# Side-chain replacements in a nanobody modelled against an acyl carrier protein

The starting design was a 124-residue nanobody (VHH), modelled with all three complementarity-determining regions (CDRs) against the helices and adjoining loops of an acyl carrier protein from Actinomycetes.

Target sequence: MTQVMSNRMNELREVVAEVLEVEPEEITETSHFVDDHDADSLRAIEILARLEKMYKIEIPQTELPKMENLRAVHDVVKQYAGWQD

Starting design: EVQLVESGGGLVQPGGSLRLSCAASGFDFDYSDMSWVRQAPGKGLEWVAVIYFFGGKKDYVDSVKGRFTISRDNAKKSLYLQMNSLRAEDTAVYYCARKEFTLRGGEIYEDEVRGQGTLVTVSS

Co-folded model of the target and the binder:
């Protein structure tokens, strides 16, 4: 993982942690937002809204079911923001 | 046009079981939170159970935990409530409800629709 990828992962972790009302250290790349962090549908769409605003992108709501952990969030944002490795 | 049509209600003895169904149309069922609410005679609406579109998380009011199971079949656009060990206090009209969130211009909008209900009577 490059330094740019690590910084972007940390940005995503902070956003997700803030929305889910947990400490960033509780969120790993694979921890499950629903099972491990008690996320519901409103929290999921709040995450989507924050990411769209932060990166000035549009992510279809049909992508939400994929966004179950931080790694999946990263992959979706990478796709729509055009991030390069 | 949004439609929610409940069925499966009826008369049942205490300790019995019923399975309620809700056929949904006219909206993106897969991306809606679905719930059951009920209204006992002479009382207000009581939330009973919800199944979230995100991750399939389920929640129940304490009085039905362990007896009722909410479920959904997105392919059939259907919501279900399996009611076991029924009690007289479960007598009510049961409504299917949809809550939909939309994101527009950075704002989250919430819309809720309720069906016409199906009557469940638990009596000896």
């Amino acid at each position: 993982m490059t330094q740019v990828m690590s910084n972007r992962m940390n940005e995503l972790r902070e956003v997700v942690a803030e929305v889910l009302e947990v400490e960033p250290e509780e969120i790993t790349e694979t921890s499950h937002f629903v099972d491990d962090h008690d996320a519901d549908s409103l929290r999921a769409i709040e995450i989507l809204a924050r990411l769209e605003k932060m990166y000035k992108i549009e992510i279809p709501q049909t992508e939400l079911p994929k966004m179950e952990n931080l790694r999946a969030v990263h992959d979706v944002v990478k796709q729509y923001a055009g991030w390069q490795d | 046009e949004v439609q929610l049509v409940e069925s499966g209600g009826g008369l049942v003895q205490p300790g019995g079981s019923l399975r309620l169904s809700c056929a949904a149309s006219g909206f993106d069922f897969d991306y809606s939170d679905m719930s059951w609410v009920r209204q006992a005679p002479g009382k207000g609406l009581e939330w009973v159970a919800v199944i979230y579109f995100f991750g399939g998380k389920k929640d129940y009011v304490d009085s039905v935990k362990g007896r009722f199971t909410i479920s959904r079949d997105n392919a059939k656009k259907s919501l279900y409530l399996q009611m076991n060990s029924l009690r007289a206090e479960d007598t009510a009209v049961y409504y299917c409800a949809r809550k939909e969130f939309t994101l527009r211009g950075g704002e989250i909008y919430e819309d809720e629709v309720r069906g016409q209900g199906t009557l469940v009577t638990v009596s000896s």

Residues are numbered sequentially along each chain, without an antibody numbering scheme. In CDR1, Y31 lay against target T62 and P65, while D33 hydrogen-bonded to target S41. In CDR2, Y52, F53 and F54 gathered around target D40 and S41, and K57 formed a salt bridge with target D38. CDR3 laid F101, L103 and I108 along the target helix spanning L42 to A49.

All structures and binding effects described here were predicted by computation, not measured. In each round, a script edited the best design so far, called the parent.

## 1. G55→F

Against the starting design, G55→F gave far stronger predicted binding. The CDR2 glycine had only grazed target V34, whereas phenylalanine rested against target H32, V34, P65, M67 and E68. Binder K57 also gained contact with target D40, although binder F54 lost target L64 and M67. The ring probably helped by covering a partly nonpolar patch that glycine could not reach. This variant became the parent.

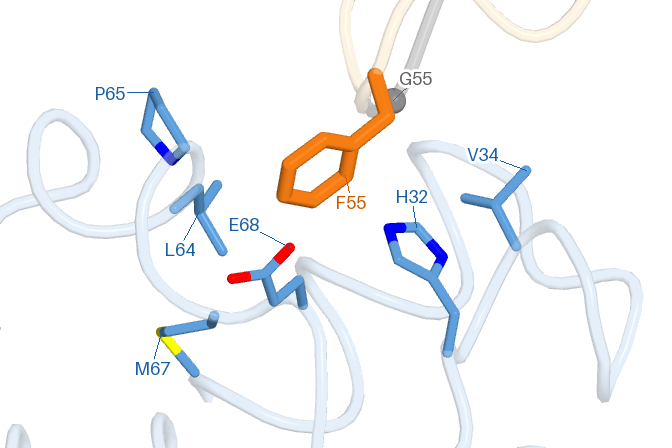
G55→F, with the old residue in gray, the new one in orange, and target H32, V34, L64, P65, M67 and E68 in blue. Throughout, dashed lines are the polar contacts of just the one model drawn; only those that persist from model to model count as bonds in the text.

## 2. F55→R

In essence, F55→R pushed predicted binding sharply downward. The variant could not be placed reliably on the target, so its contacts were unknown. Although target E68 offered a possible charge partner, a flexible, charged arginine was presumably a poor substitute for a ring lying on target V34, P65 and M67. F55 was kept.

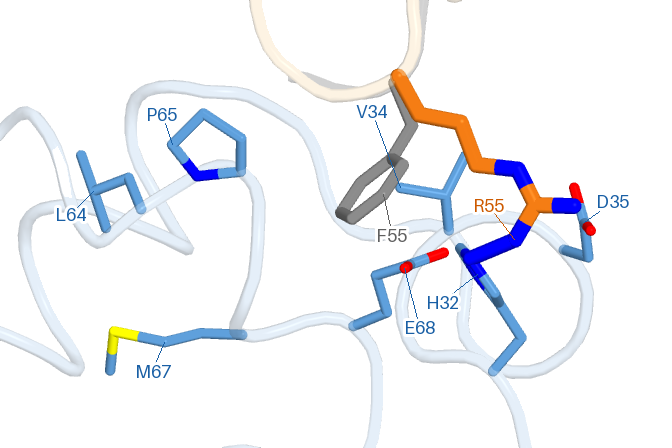
F55→R beside target H32, V34, D35, L64, P65, M67 and E68.

## 3. Y52→F/F53→G

Carrying Y52→F/F53→G, the binder was predicted to bind the target far less readily. In the parent, Y52 touched target D40 and S41, while F53 packed against target S41, I45 and L64 and made a backbone hydrogen bond to that serine. No dependable arrangement emerged for the variant. Losing a whole ring and loosening the backbone seemed more disruptive than losing a hydroxyl, but this round could not separate the two replacements. Neither was retained.

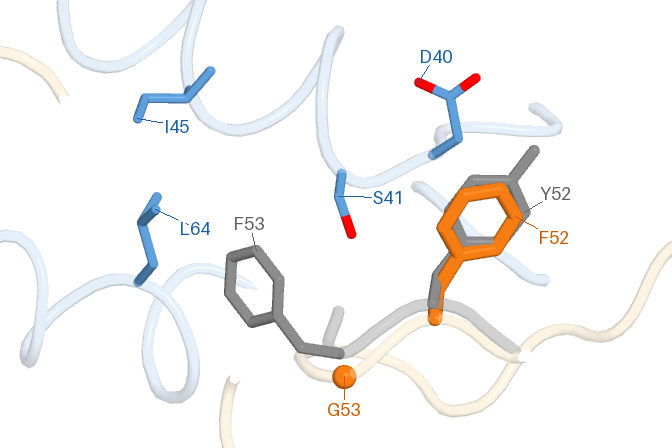
Y52→F/F53→G with target D40, S41, I45 and L64.

## 4. F53→S

Bearing F53→S alone, the binder was expected to bind much less strongly. Its position on the target was again uncertain. Serine can offer the same backbone hydrogen bond as phenylalanine, so the likelier cause was the loss of a large nonpolar surface against target I45 and L64. The parent was unchanged.

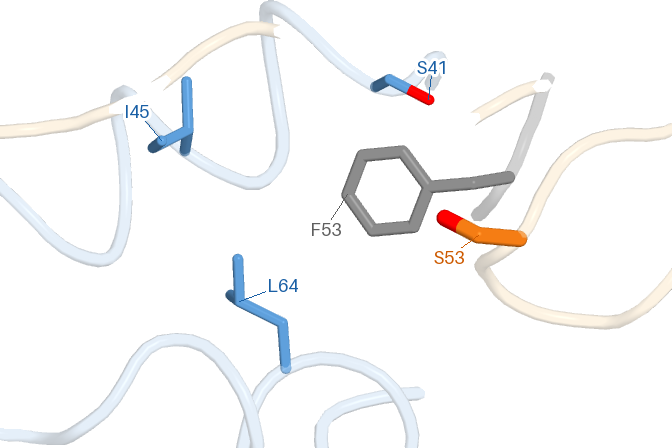
F53→S near target S41, I45 and L64.

## 5. F54→V

The F54→V variant was compared with the parent, and its predicted binding was judged far worse. This CDR2 residue had lain against target V34, D40, S41 and A44, with a backbone hydrogen bond to the serine. The variant yielded no trustworthy complex. Valine is hydrophobic but short and branched near the backbone, which suggested that reach and shape mattered here. F54 stayed.

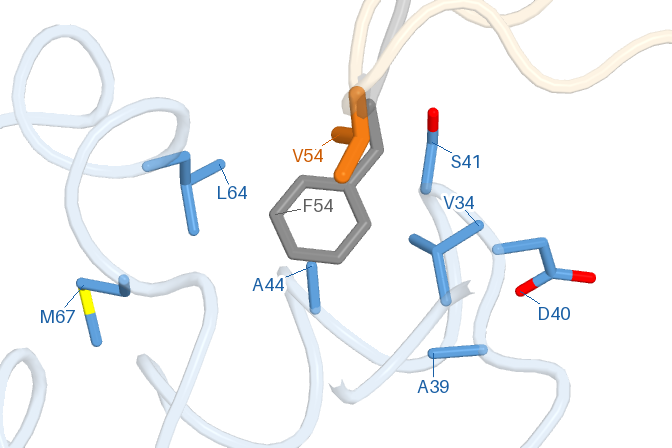
F54→V among target V34, A39, D40, S41, A44, L64 and M67.

## 6. F101→S

Relative to the parent, F101→S was far weaker in computed binding. The CDR3 phenylalanine had covered target L42 and I45 and formed a backbone hydrogen bond to target Q61. Serine scarcely reached the two aliphatic residues, and the hydrogen bond was absent. A small polar group probably left this hydrophobic face of the helix exposed. The replacement was discarded.

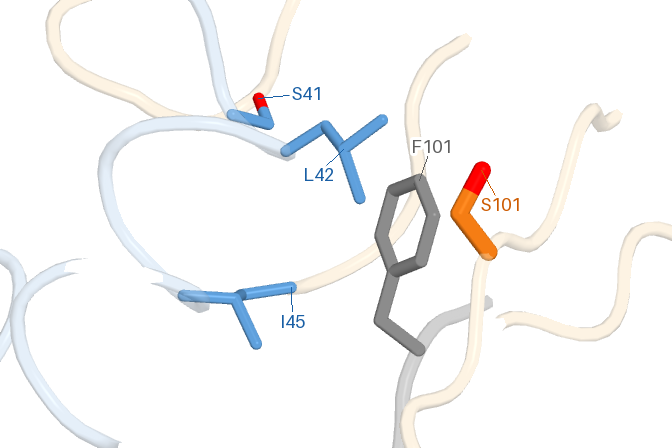
F101→S beside target S41, L42 and I45.

## 7. I108→L

In effect, I108→L drove modelled binding steeply downward. Isoleucine in CDR3 had contacted target I45, E46 and A49, whereas leucine touched only target L42. Binder F101 also lost its backbone hydrogen bond to target Q61, and binder L103 lost target L48. Since the two side chains are isomers, the position of the branch appeared to affect how the whole loop sat. The parent kept I108.

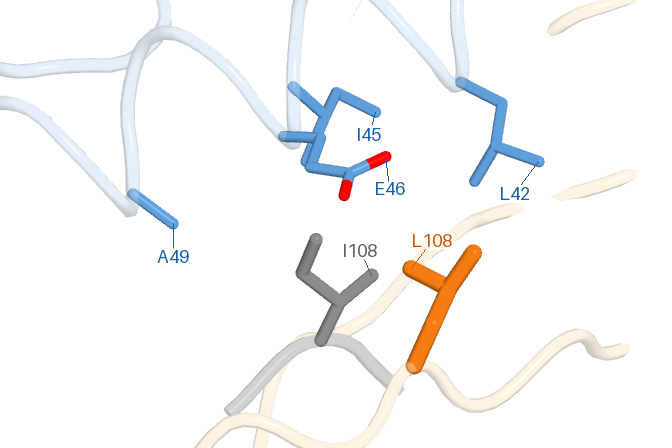
I108→L with target L42, I45, E46 and A49.

## 8. L103→K

With L103→K in place, the binder was predicted to bind about as before. Lysine preserved leucine's packing against target L48 and A49, presumably through its methylene chain. It lacked the backbone hydrogen bond to target Q61 but added a salt bridge with target E52 and a hydrogen bond to the backbone of target I59. These gains may merely have offset the lost bond and the cost of stripping water from a charge. L103 was retained.

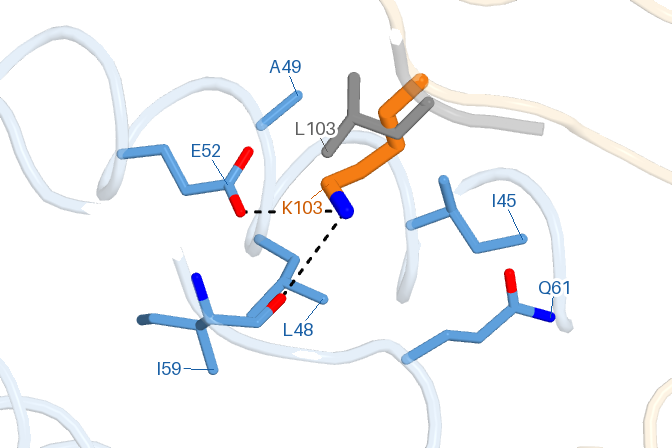
L103→K alongside target I45, L48, A49, E52, I59 and Q61.

## 9. Y52→A

Bearing the Y52→A replacement, the binder had roughly unchanged predicted affinity. Tyrosine had leaned on target D40 and S41, while alanine only brushed the serine. Elsewhere, binder I108 picked up target L42. The ring apparently contributed little against this polar spot, or the new CDR3 contact compensated for it. With no clear gain, the parent stood.

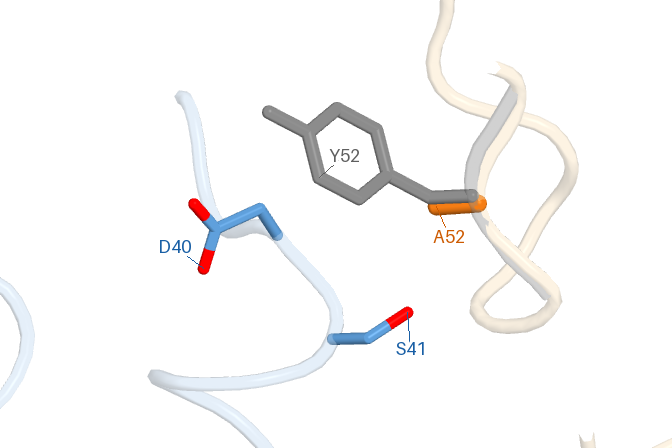
Y52→A near target D40 and S41.

## 10. D33→N/F53→T

The D33→N/F53→T variant was assessed against the parent, and its computed binding was much worse. Binder D33 had hydrogen-bonded to target S41, and binder F53 had touched target S41, I45 and L64. The variant could not be positioned with confidence. Either the lost charge or the lost ring could have been responsible, and neither replacement was carried forward.

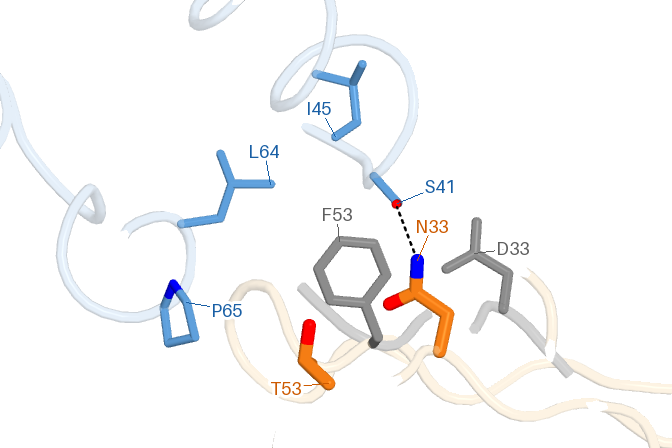
D33→N/F53→T with target S41, I45, L64 and P65.

## 11. D33→N

Set against the parent, D33→N alone gave far weaker predicted binding. No reliable complex was obtained, even with binder F53 intact. Asparagine is close to aspartate in size, but its neutral amide is generally a weaker hydrogen-bond acceptor. The bond to target S41, or the local loop shape, may therefore have depended on the carboxylate. D33 remained.

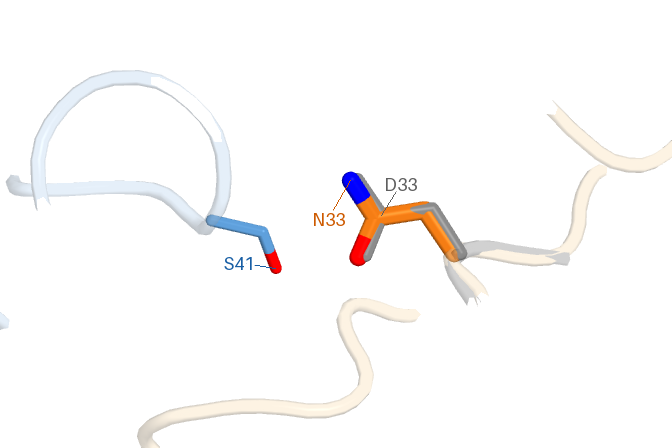
D33→N near target S41, with the variant superimposed on the parent's pose.

## 12. F101→Y

Overall, F101→Y moved predicted binding upward. Tyrosine preserved the aromatic packing against target L42 and I45, and binder I108 gained contact with target L42, although the backbone hydrogen bond from position 101 to target Q61 was not seen in this model. The added hydroxyl had no evident partner, so the contacts explained the gain only in part. This variant became the parent.

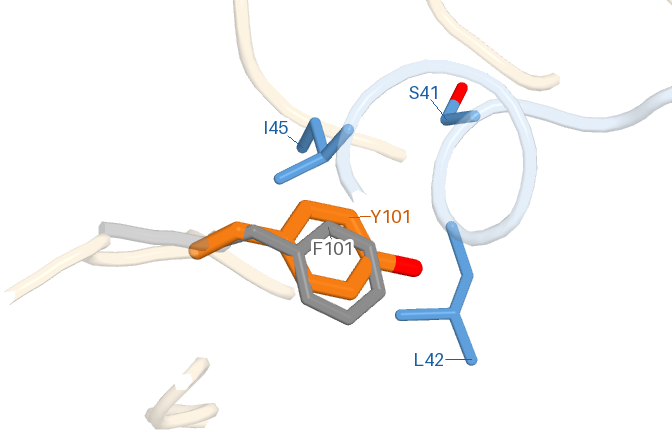
F101→Y beside target S41, L42 and I45.

## 13. Y31→L/E112→T

Carrying Y31→L/E112→T, the binder was expected to bind more readily. Leucine in CDR1 kept tyrosine's contacts with target T62 and P65 and added target Q61. Binder F54 gained target A39 and M67, binder Y101 gained target S41, and binder K57 lost its packing against target A39. Position 112 in CDR3 made no persistent target contact before or after. The smaller leucine may have allowed closer seating, but an indirect effect of removing the glutamate could not be excluded. Both replacements passed into the new parent.

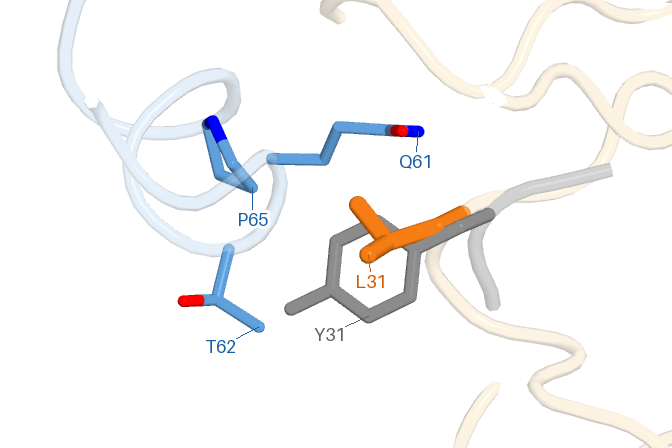
Y31→L with target Q61, T62 and P65.

## 14. Y101→A

Bearing Y101→A, the binder was modelled as binding far less strongly. In this parent, tyrosine lay against target S41, L42 and I45 and again showed the backbone hydrogen bond to target Q61. Alanine kept only that bond. Together with the serine result in round 6, this pointed to ring packing as the position's main contribution. Y101 was kept.

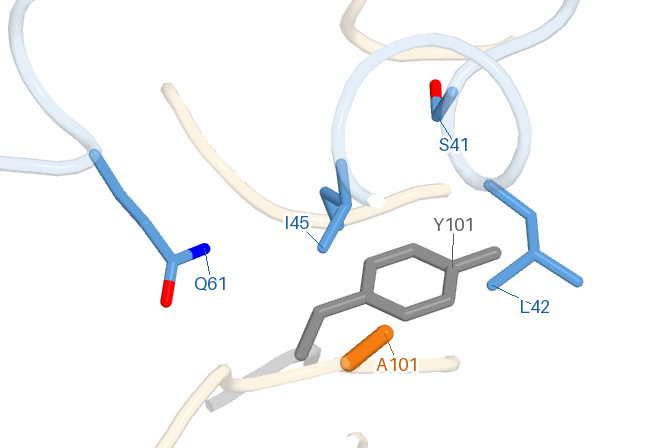
Y101→A near target S41, L42, I45 and Q61.

## 15. D33→S/Y52→H

The D33→S/Y52→H variant was weighed against the parent, and its predicted binding was judged far worse. Serine still hydrogen-bonded to target S41. Histidine kept tyrosine's packing against target D40 and S41 and added hydrogen bonds to the latter's side chain and backbone. Binder K57 gained target A39 but lost its bond to the backbone of target D38, while binder L103 gained target I45 and binder I108 lost target L42.

These exchanges did not readily explain so large a decline. Loss of the carboxylate would agree with round 11, but neither replacement was tested alone. Both were dropped.

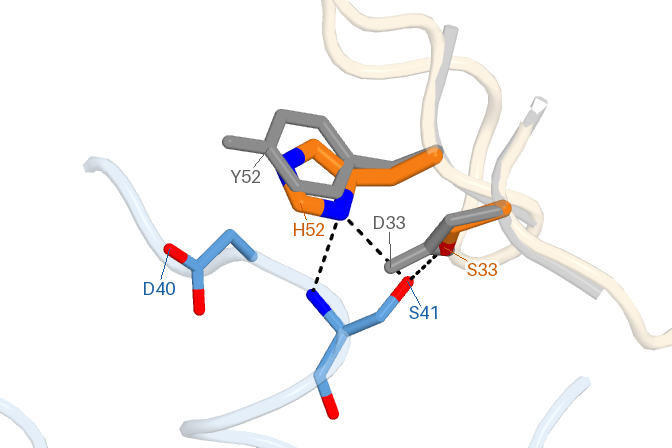
D33→S/Y52→H beside target D40 and S41.

## 16. I108→K

Compared with the parent, I108→K was much weaker in predicted binding. Isoleucine had rested on target L42, I45 and E46, whereas lysine found no lasting contact, even with the glutamate. Binder Y101 lost target S41 and its backbone hydrogen bond to target Q61, and binder L103 lost target A49. As with leucine, a change here seemed to unseat neighbouring parts of CDR3. The parent was retained.

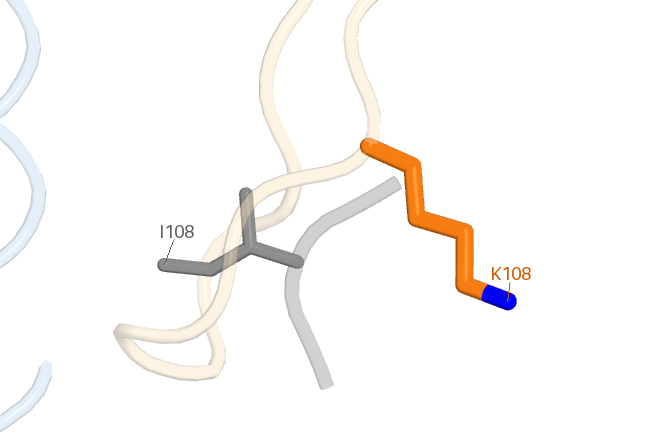
I108→K, with the parent superimposed on the variant's pose and no target residue near enough to be drawn.

## 17. D33→T

In short, D33→T pushed computed binding far downward. Aspartate had hydrogen-bonded to target S41, and the threonine variant had no credible placement. Like asparagine and serine, threonine can form hydrogen bonds but carries no charge, which strengthened the inference that the carboxylate mattered. D33 was kept.

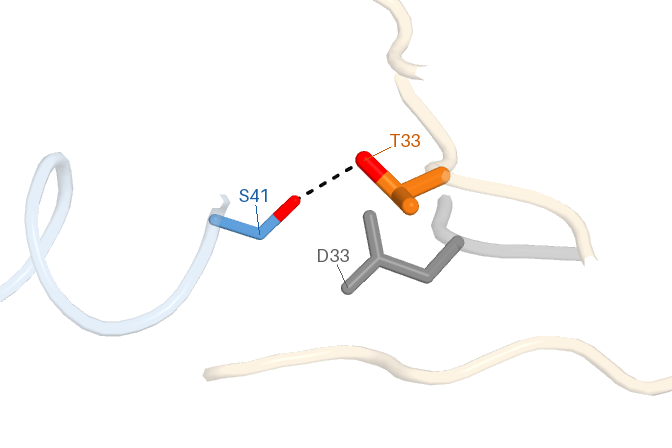
D33→T near target S41.

## The final design and the target's preferences

The best design overall came from round 13 and carried Y31→L/G55→F/F101→Y/E112→T. Its predicted binding was far better than that of the starting design, and its interface was modelled with confidence.

Final design: EVQLVESGGGLVQPGGSLRLSCAASGFDFDLSDMSWVRQAPGKGLEWVAVIYFFFGKKDYVDSVKGRFTISRDNAKKSLYLQMNSLRAEDTAVYYCARKEYTLRGGEIYEDTVRGQGTLVTVSS

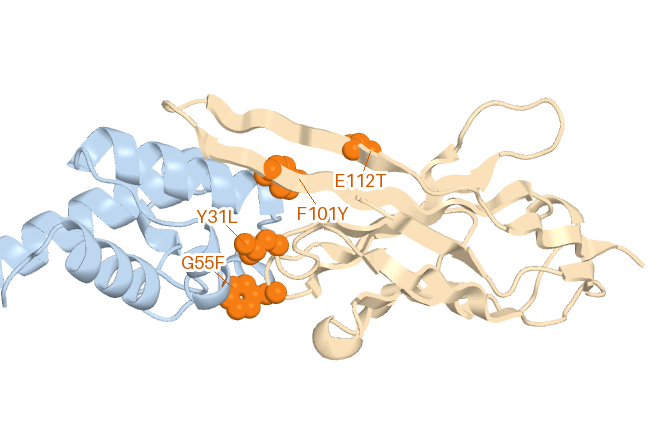
The whole final complex, with the target in pale blue, the binder in pale orange and the side chains that differ from the start as orange spheres.

The predictions favored three aromatic rings in CDR2: F53 against target I45 and L64, F54 near target V34, S41 and A44, and F55 over target H32, V34, P65, M67 and E68. Beside them, they favored aspartate at binder position 33 as a partner for target S41. In CDR3, they preferred a ring at 101, tyrosine over phenylalanine, and isoleucine at 108, together covering target L42 and I45.

Other binder positions appeared more permissive. Position 52 tolerated alanine and 103 tolerated lysine, while L31 and T112 were supported only as a pair. Binder K57 retained its salt bridge with target D38 but was never varied.

The changes to avoid, according to the predictions, were shrinking the rings at binder positions 53, 54 or 101, placing a positive charge at 55 or 108, and neutralizing 33. Even the conservative-looking I108→L and D33→N were strongly disfavored, suggesting that this surface called for a particular shape or charge at those sites.